The starting design is an antibody Fv that sits against a Cupin 2 conserved barrel domain protein from Eubacteriales, mostly through its heavy-chain loops. Every structure and binding change described here is a computational prediction rather than a measurement.

Target, possibly one domain of the full protein: MSIDKWTKVNNELIGENADMFIISSENITVSKFEFRETIDLSTHSHKNEQTTIVVEGEMTIKFGTIEKKMSAGDACIIPANVPHCAKISKVPFKSYDIFHPIREDFTNKIGK

Starting design: VH: QVQLVQSGAEVKKPGASVKLSCKASGYRFRRYPMNWVRQAPGQGLEWIGRIDLFFGTISYAQKFQGRATLTADESTSTAYMELSSLRSEDTAVYFCARLKPSLKNDYFDYWGQGTLVTVSS VL: DIQMTQSPSSLSASVGDRVTITCRASQSVVTFLNWYQQKPGKAPKLLIYAADNLQSGVPSRFSGSGSGTDFTLTISSLQPEDFATYYCQQAYDPPLTFGQGTKVEIK

Folding the sequences together gives this model.
Amino acid sequence: MSIDKWTKVNNELIGENADMFIISSENITVSKFEFRETIDLSTHSHKNEQTTIVVEGEMTIKFGTIEKKMSAGDACIIPANVPHCAKISKVPFKSYDIFHPIREDFTNKIGK
Amino acid sequence: QVQLVQSGAEVKKPGASVKLSCKASGYRFRRYPMNWVRQAPGQGLEWIGRIDLFFGTISYAQKFQGRATLTADESTSTAYMELSSLRSEDTAVYFCARLKPSLKNDYFDYWGQGTLVTVSS
Amino acid sequence: DIQMTQSPSSLSASVGDRVTITCRASQSVVTFLNWYQQKPGKAPKLLIYAADNLQSGVPSRFSGSGSGTDFTLTISSLQPEDFATYYCQQAYDPPLTFGQGTKVEIK
């Protein structure tokens, strides 16, 4: 009997002040972010629909004309192909991002 | 003090490859995506792609997909851009540029000095 | 991809003139629009970010305006050091794209 386990993404991707972990199935990628200092995240888009759930700390996410400050218990859904950026403004910060379809770019980083 | 120092000029023949470097200093390398922009003689600026070490993602303009390869070495704070199957149209100054993310807007706040790549037979 | 078109492609002006350069996006970039100045043999330098925010150290004679698809860079009183090429650049949706440039020359 086994359960799926979080796989830590290589430190060279995030460095010592943050950690990223992933679990990926055939249809969904879940990433877990843990960050120990504030950061501004650049605008990007991807084909994957993204649900972001904040567990601890605060972030502001911006997409289209929407700007939403999020703290523990808050969630938002970013539609596929919509440009979005974020600011992590209160640490320690923890969140989950859920993607459909899978983030092949993330899973390729943790391959063999 | 933020600095981006690029490798020296290159002269190449058509069909060859070139790998350019951009050494960053004065800031936390992984916190800012590194971008590559080129400028052919007498022409405008053209974005090639970026490497975002925070997300572990690399993106390219469609024109360069399959020919450009972006890499980075965090231990030396150095970004690299390799361009293969060179043609005379690839003659240009190649810049690295740091992207500063912001909720208002992302922008290129620091640029390298540029590297001239000349492709001639 | 979002295409950026600048107008005019070049202009001649005298010291003290008011100069206006326009930039049109092929689709809305909201206010995610930057302006850069480039002198011959040099890397570009940021002037304006997010349509109308003046970068630190940039003289107040530079200003930006606009949103959506239409943007303007204005130099209220042209100085000798302002003869350069100016580029707009959208930062809304990668690939990040530039206008073709506007060369400002001394008359």

Numbering is sequential along each chain. Binder residues are marked heavy or light, and unmarked residues are the target's.

In CDR-H1, heavy Arg28 and heavy Arg31 form salt bridges with Glu37. In CDR-H2, heavy Phe54 and heavy Phe55 cover a hydrophobic patch of Phe33, Phe35, Ile39 and Leu41. CDR-H3 runs along Asp40 to Thr43 and reaches across to Lys62 and Ala86, while the light chain touches Ser45, Lys62 and Pro83. Each design is compared with the parent, meaning the best design so far.

Summary for heavy R50S, G56W and D106N together: a predicted neutral change. The tryptophan lies against Val9, Leu13, Ile14 and Lys109 and hydrogen bonds to the Leu13 backbone, a region the glycine only grazes. However, heavy positions 50 and 106 both lose their bonds to the Thr43 backbone. Gains and losses may cancel, and the parent stays.

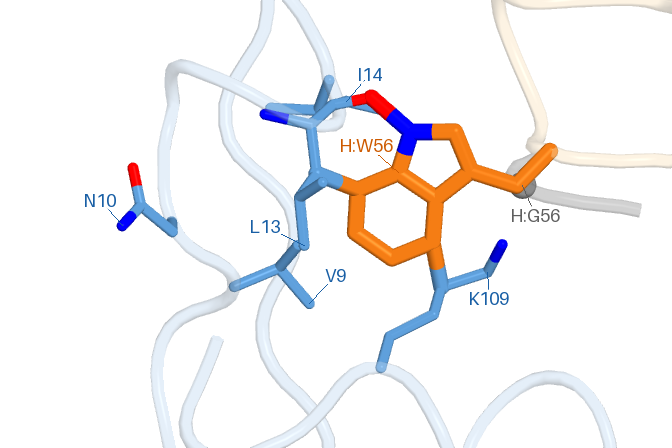
Heavy G56W near Val9, Leu13, Ile14 and Lys109, with the old side chain gray, the new one orange and target residues blue. Dashes in these pictures mark polar contacts in a single prediction; the text follows the consensus of the predictions, so the two can differ.

If heavy L53R were made, predicted binding would probably be about the same. The leucine only brushes Leu13 and Ile14, whereas the arginine forms a salt bridge with Glu12. That pairing may merely repay the cost of taking both charges out of water. The substitution is not kept.

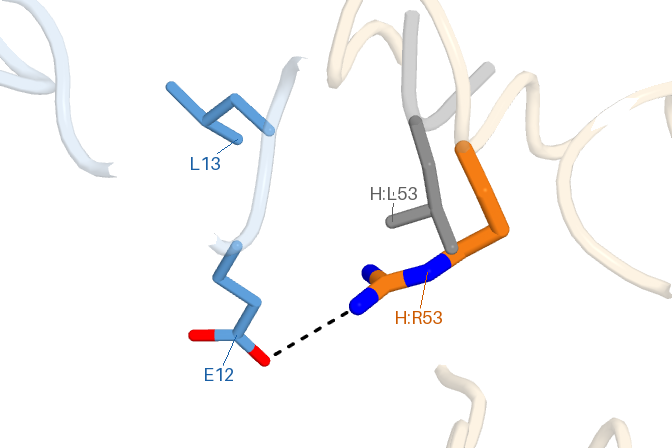
Heavy L53R beside Glu12 and Leu13.

Checked in silico, heavy R28N with light Y92I looks like a downgrade. The short, neutral asparagine gives up the salt bridge to Glu37, while the isoleucine still rests on Pro83 as the tyrosine does. Heavy Phe55 also loses Phe33. The missing charge could matter, but this design cannot separate the two substitutions.

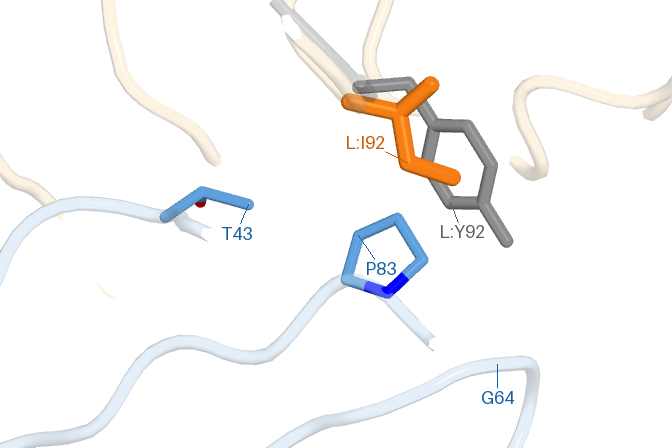
Light Y92I with Thr43, Gly64 and Pro83.

The heavy P101T design's predicted engagement with the target fades sharply. The proline lies along Asp40, Leu41 and Ser42; the threonine keeps Ser42 and hydrogen bonds to the Asp40 backbone, but leaves Leu41. Proline's ring plausibly supplies both a close fit and a restrained CDR-H3 shape, which the added bond does not replace.

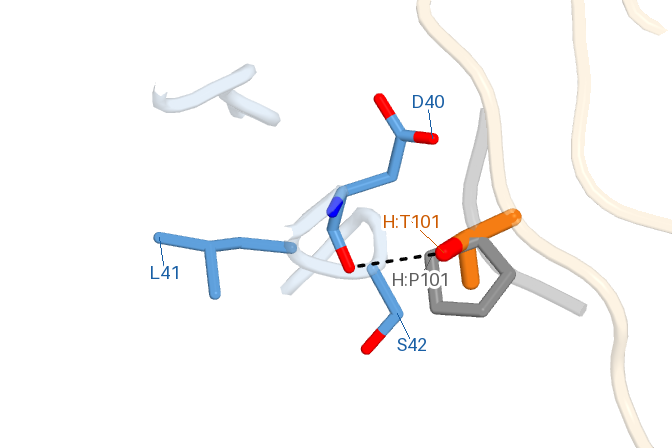
Heavy P101T alongside Asp40, Leu41 and Ser42.

Heavy F54Y is predicted to render the binder neither more nor less potent. The ring holds on to Phe35 and Ile39, exchanges Leu41 for Leu13 and Ala18, and gains a hydrogen bond to Glu37. There seems to be room for a hydroxyl at this edge of the patch, but little reward for it.

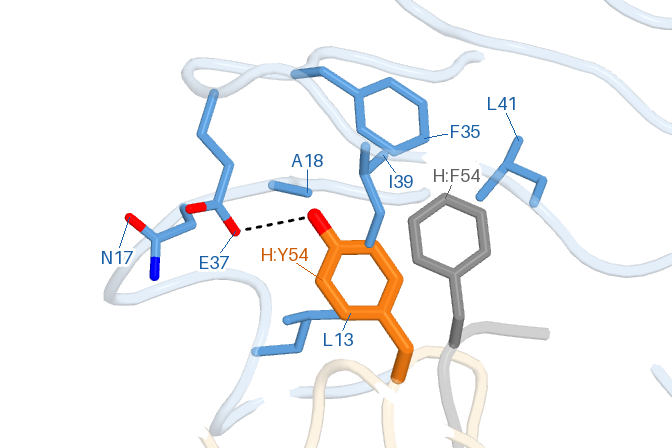
Heavy F54Y among Leu13, Ala18, Phe35, Glu37, Ile39 and Leu41.

Put simply, heavy R28K with R31K is expected to make the binder stick much as before. Both salt bridges to Glu37 disappear, although heavy Lys31 keeps the bond to the Thr38 backbone and the contact with Ile39. Those bridges therefore look dispensable, at least while positive charge remains nearby.

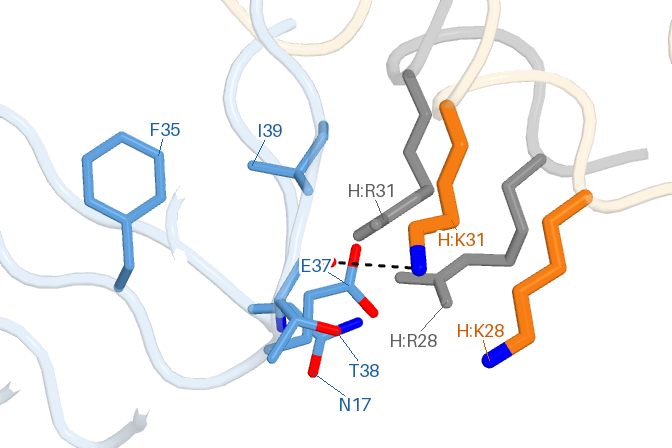
Heavy R28K and R31K near Glu37, Thr38 and Ile39.

Summary for heavy R50Y and D52Y with light D93Y: a large predicted setback. In the parent, heavy Arg50 bonds to the Thr43 backbone, heavy Asp52 skims Ser42, and light Asp93 bonds to Ser45 and touches Pro83. The new design cannot be placed reliably on the target, so its contacts are unknown. Three bulky rings may crowd this polar stretch, but none can be blamed individually.

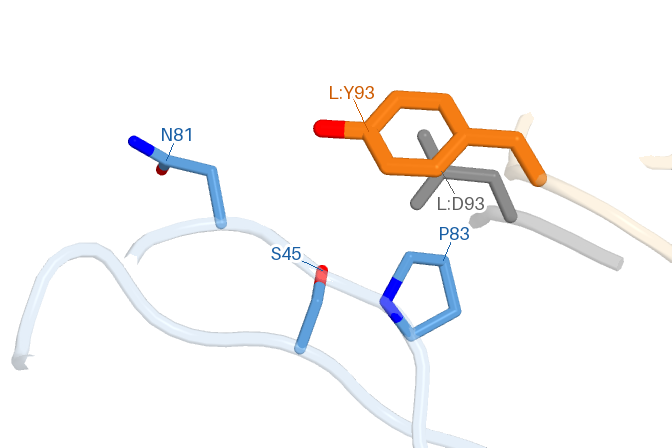
Light D93Y with Ser45, Asn81 and Pro83.

If heavy L99I and L103M were made, modelled binding would probably be compromised. Heavy position 99 gives up its faint contact with Ser42. The methionine keeps the leucine's hold on Thr60, Ala86 and Lys87 and its backbone bond to Lys62, and adds Cys85. Elsewhere, heavy Lys104 gains a backbone bond to Lys62, but heavy Phe55 leaves Phe33 and heavy Asp106 loses a hydrogen bond to Thr43. A shift in CDR-H3 may cost more than the new contacts bring, and either substitution could be responsible.

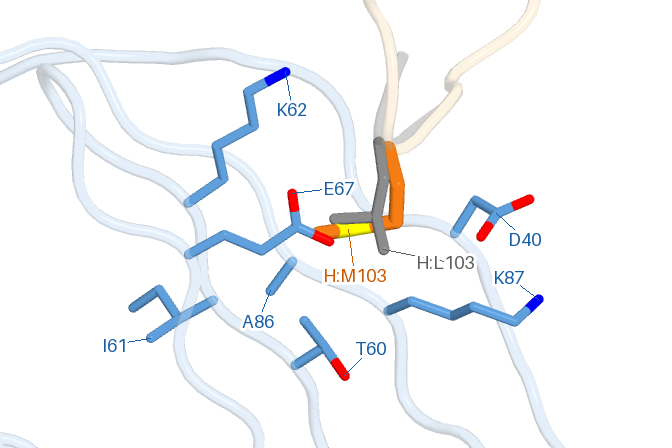
Heavy L103M with Thr60, Lys62, Ala86 and Lys87.

Checked in silico, light P94I looks like a wash. The proline only just reaches Thr43, and the isoleucine makes no lasting contact, which suggests a peripheral position. The starting design is still the parent.

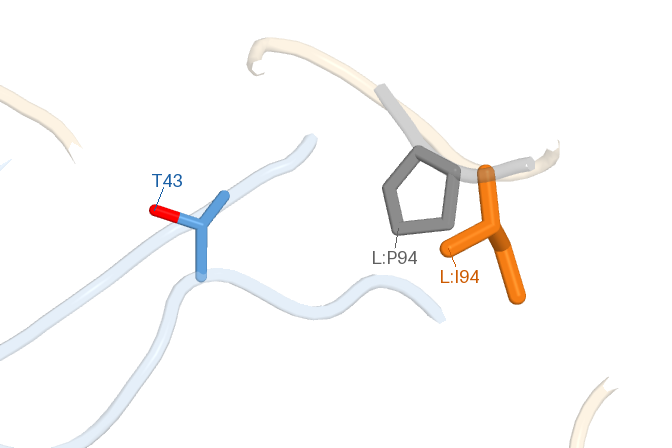
Light P94I near Thr43.

With heavy F29L, L53R and F55L combined, predicted engagement with the target intensifies, and this design becomes the parent. Heavy Arg53 now lies against Leu13 and bonds to the Glu12 backbone. Heavy Leu55 keeps Leu41 and trades Phe33 for His44, while heavy Ile51 picks up Leu13 and heavy Arg31 leaves Ile39. Heavy position 29 has no stable target contact with either side chain. Since heavy L53R alone is neutral, the gain presumably needs at least one of the other substitutions, perhaps through a resettling of CDR-H2.

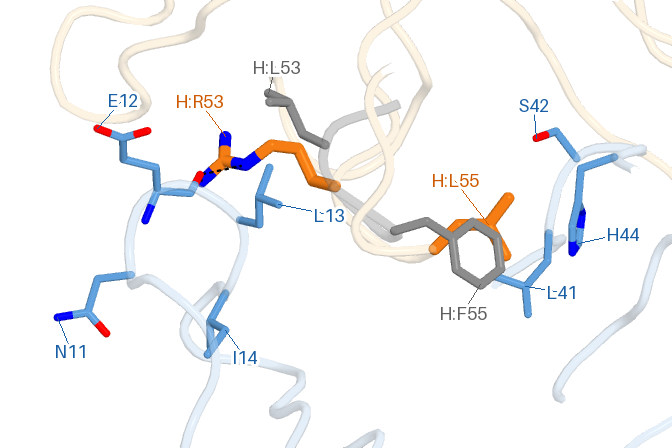
Heavy F55L and L53R with Glu12, Leu13, Leu41 and His44.

Heavy D52E is predicted to render the binder more potent, and the substitution is carried forward. The aspartate hydrogen bonds to Ser42 in the parent, while the longer glutamate only grazes Asp40, Leu41 and Ser42, so its own contacts do not explain the gain. The effect may be indirect: heavy Leu55 gains Phe33 and Phe35, and heavy Arg31 regains Ile39, although contacts with Leu13 and Gly15 lapse and heavy Phe54 leaves Leu41.

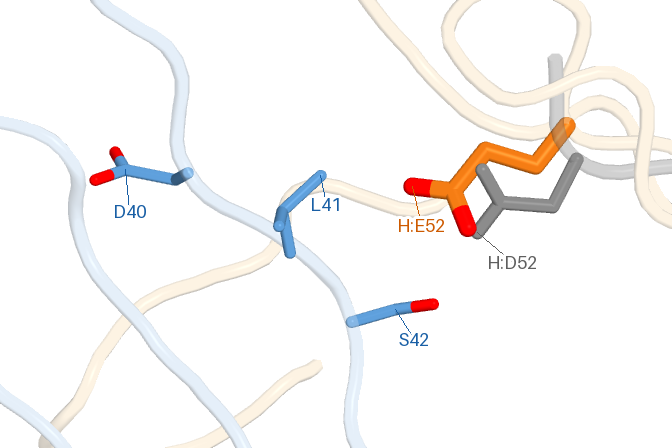
Heavy D52E beside Asp40, Leu41 and Ser42.

Put simply, heavy R30Y with N105S is expected to make the binder stick more tightly, and both pass into the parent. Where the arginine hardly reaches Gly15, the tyrosine rests against Glu16 and hydrogen bonds to Asn17 and Glu37. Heavy Arg53 and heavy Phe54 also gain backbone-to-backbone bonds with Gly15. Heavy position 105 makes no persistent contact before or after, so the tyrosine is the likelier contributor, though it is not tested alone.

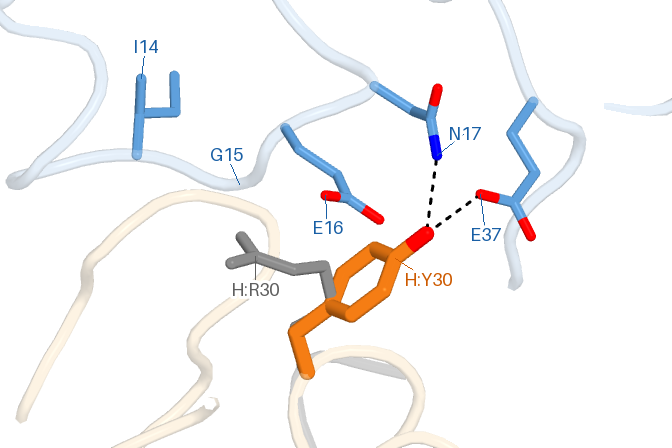
Heavy R30Y among Gly15, Glu16, Asn17 and Glu37.

Summary for heavy R50F: a predicted neutral change, which is not adopted. The arginine bonds to Ser42 and the Thr43 backbone, whereas the phenylalanine finds no steady partner. Those bonds seem to bring little net benefit, and a ring at this position appears tolerable in itself.

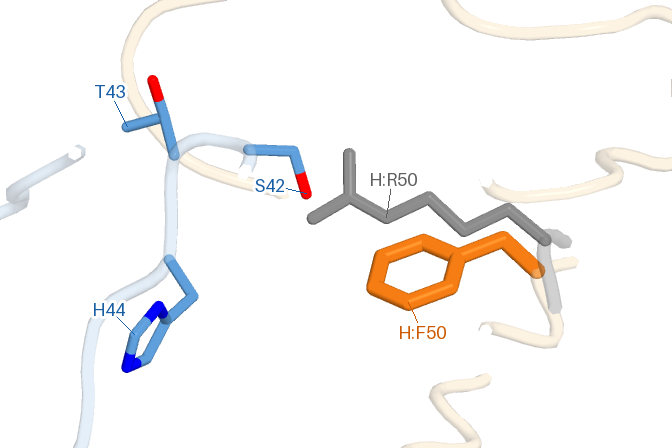
Heavy R50F near Ser42, Thr43 and His44.

If heavy R31K and L103I were made, computed binding would probably suffer. The lysine retains the arginine's contacts, including the Glu37 salt bridge. The isoleucine keeps the backbone bond to Lys62 but shifts from Thr60 to Cys85, and heavy Leu55 loses its backbone bond to Lys109. Branching closer to the backbone may suit this surface less well than leucine's shape, although the lysine cannot be ruled out.

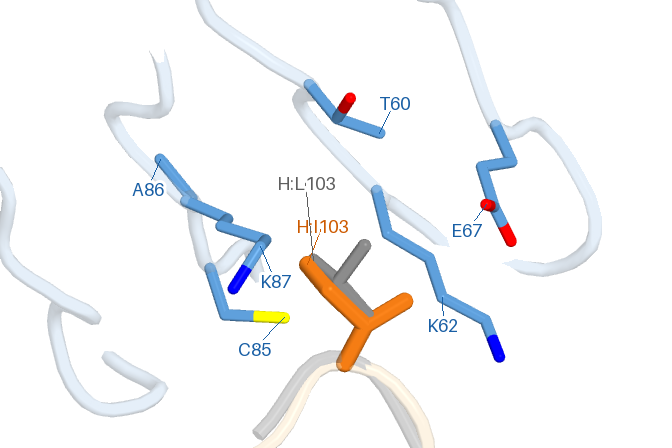
Heavy L103I with Thr60, Lys62, Cys85, Ala86 and Lys87.

Checked in silico, heavy Y30F, F54I and L99M together look like a wash. Without the hydroxyl, heavy Phe30 loses the bonds to Asn17 and Glu37. Heavy Ile54 keeps Phe35 and Ile39 but not Ala18, and the backbone bonds to Gly15 vanish. The methionine, like the leucine, only skims Ser42. The contacts do not explain why these losses cost so little, which cautions against crediting the earlier gain to the tyrosine's hydrogen bonds.

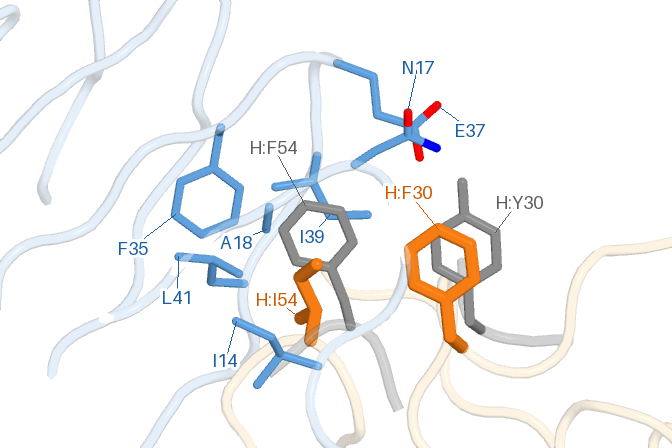
Heavy F54I and Y30F near Asn17, Ala18, Phe35, Glu37 and Ile39.

With heavy R50V and P101L plus light F32E, predicted engagement with the target fades severely. In the parent these positions contact Ser42 and Thr43, Asp40 to Ser42, and Cys85, respectively; afterwards no dependable arrangement of the complex emerges. Losing the proline is a reasonable suspect given heavy P101T, but the other substitutions may contribute.

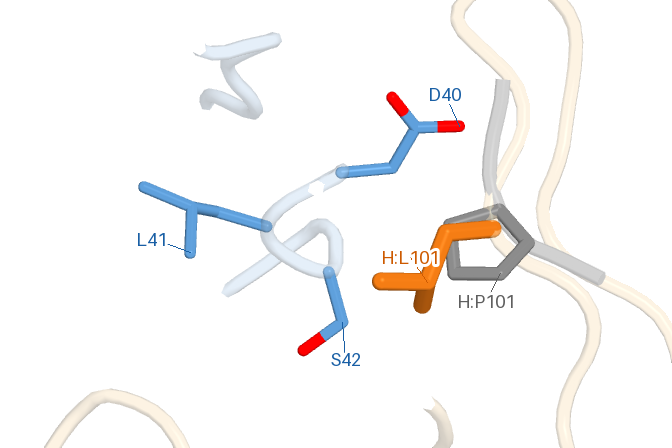
Heavy P101L alongside Asp40, Leu41 and Ser42.

The best design overall carries heavy F29L, R30Y, D52E, L53R, F55L and N105S, with the light chain unchanged. It is predicted to bind far better than the starting design, and its interface is modelled with confidence.

Final design: VH: QVQLVQSGAEVKKPGASVKLSCKASGYRLYRYPMNWVRQAPGQGLEWIGRIERFLGTISYAQKFQGRATLTADESTSTAYMELSSLRSEDTAVYFCARLKPSLKSDYFDYWGQGTLVTVSS VL: DIQMTQSPSSLSASVGDRVTITCRASQSVVTFLNWYQQKPGKAPKLLIYAADNLQSGVPSRFSGSGSGTDFTLTISSLQPEDFATYYCQQAYDPPLTFGQGTKVEIK

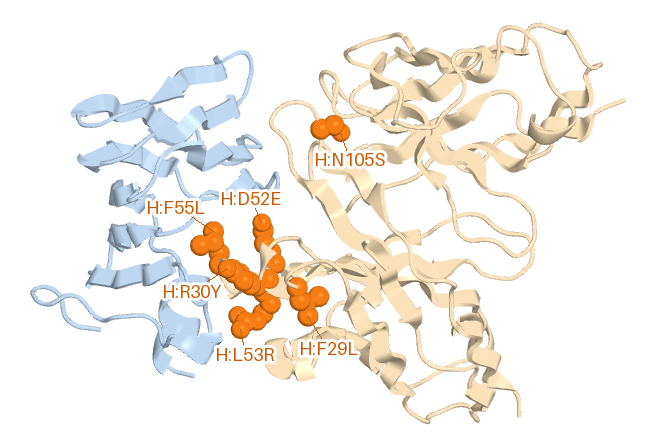
The whole final complex, with the target pale blue, the binder pale orange and side chains that differ from the start as orange spheres.

The predictions favor hydrophobic side chains at heavy 54 and 55, over Phe33, Phe35, Ile39 and Leu41, and these need not be aromatic. They favor proline at heavy 101 against Asp40 to Ser42, leucine at heavy 103 between Thr60, Lys62 and Ala86, and glutamate over aspartate at heavy 52. Around Glu37, they are consistent with positive charge at heavy 28 and 31 and an aromatic ring at heavy 30. Heavy Asp106 on Thr43, light Tyr92 on Pro83 and light Asp93 on Ser45 round out the interface, though none is tested alone.

The clearest thing to avoid is replacing heavy Pro101. Designs that alter heavy Leu103, introduce several tyrosines along Ser42 to Ser45, or pair heavy R28N with light Y92I also fare worse, though that evidence comes from combined substitutions. Overall, the predictions appear to reward loop shape and hydrophobic fit more reliably than an extra hydrogen bond or salt bridge.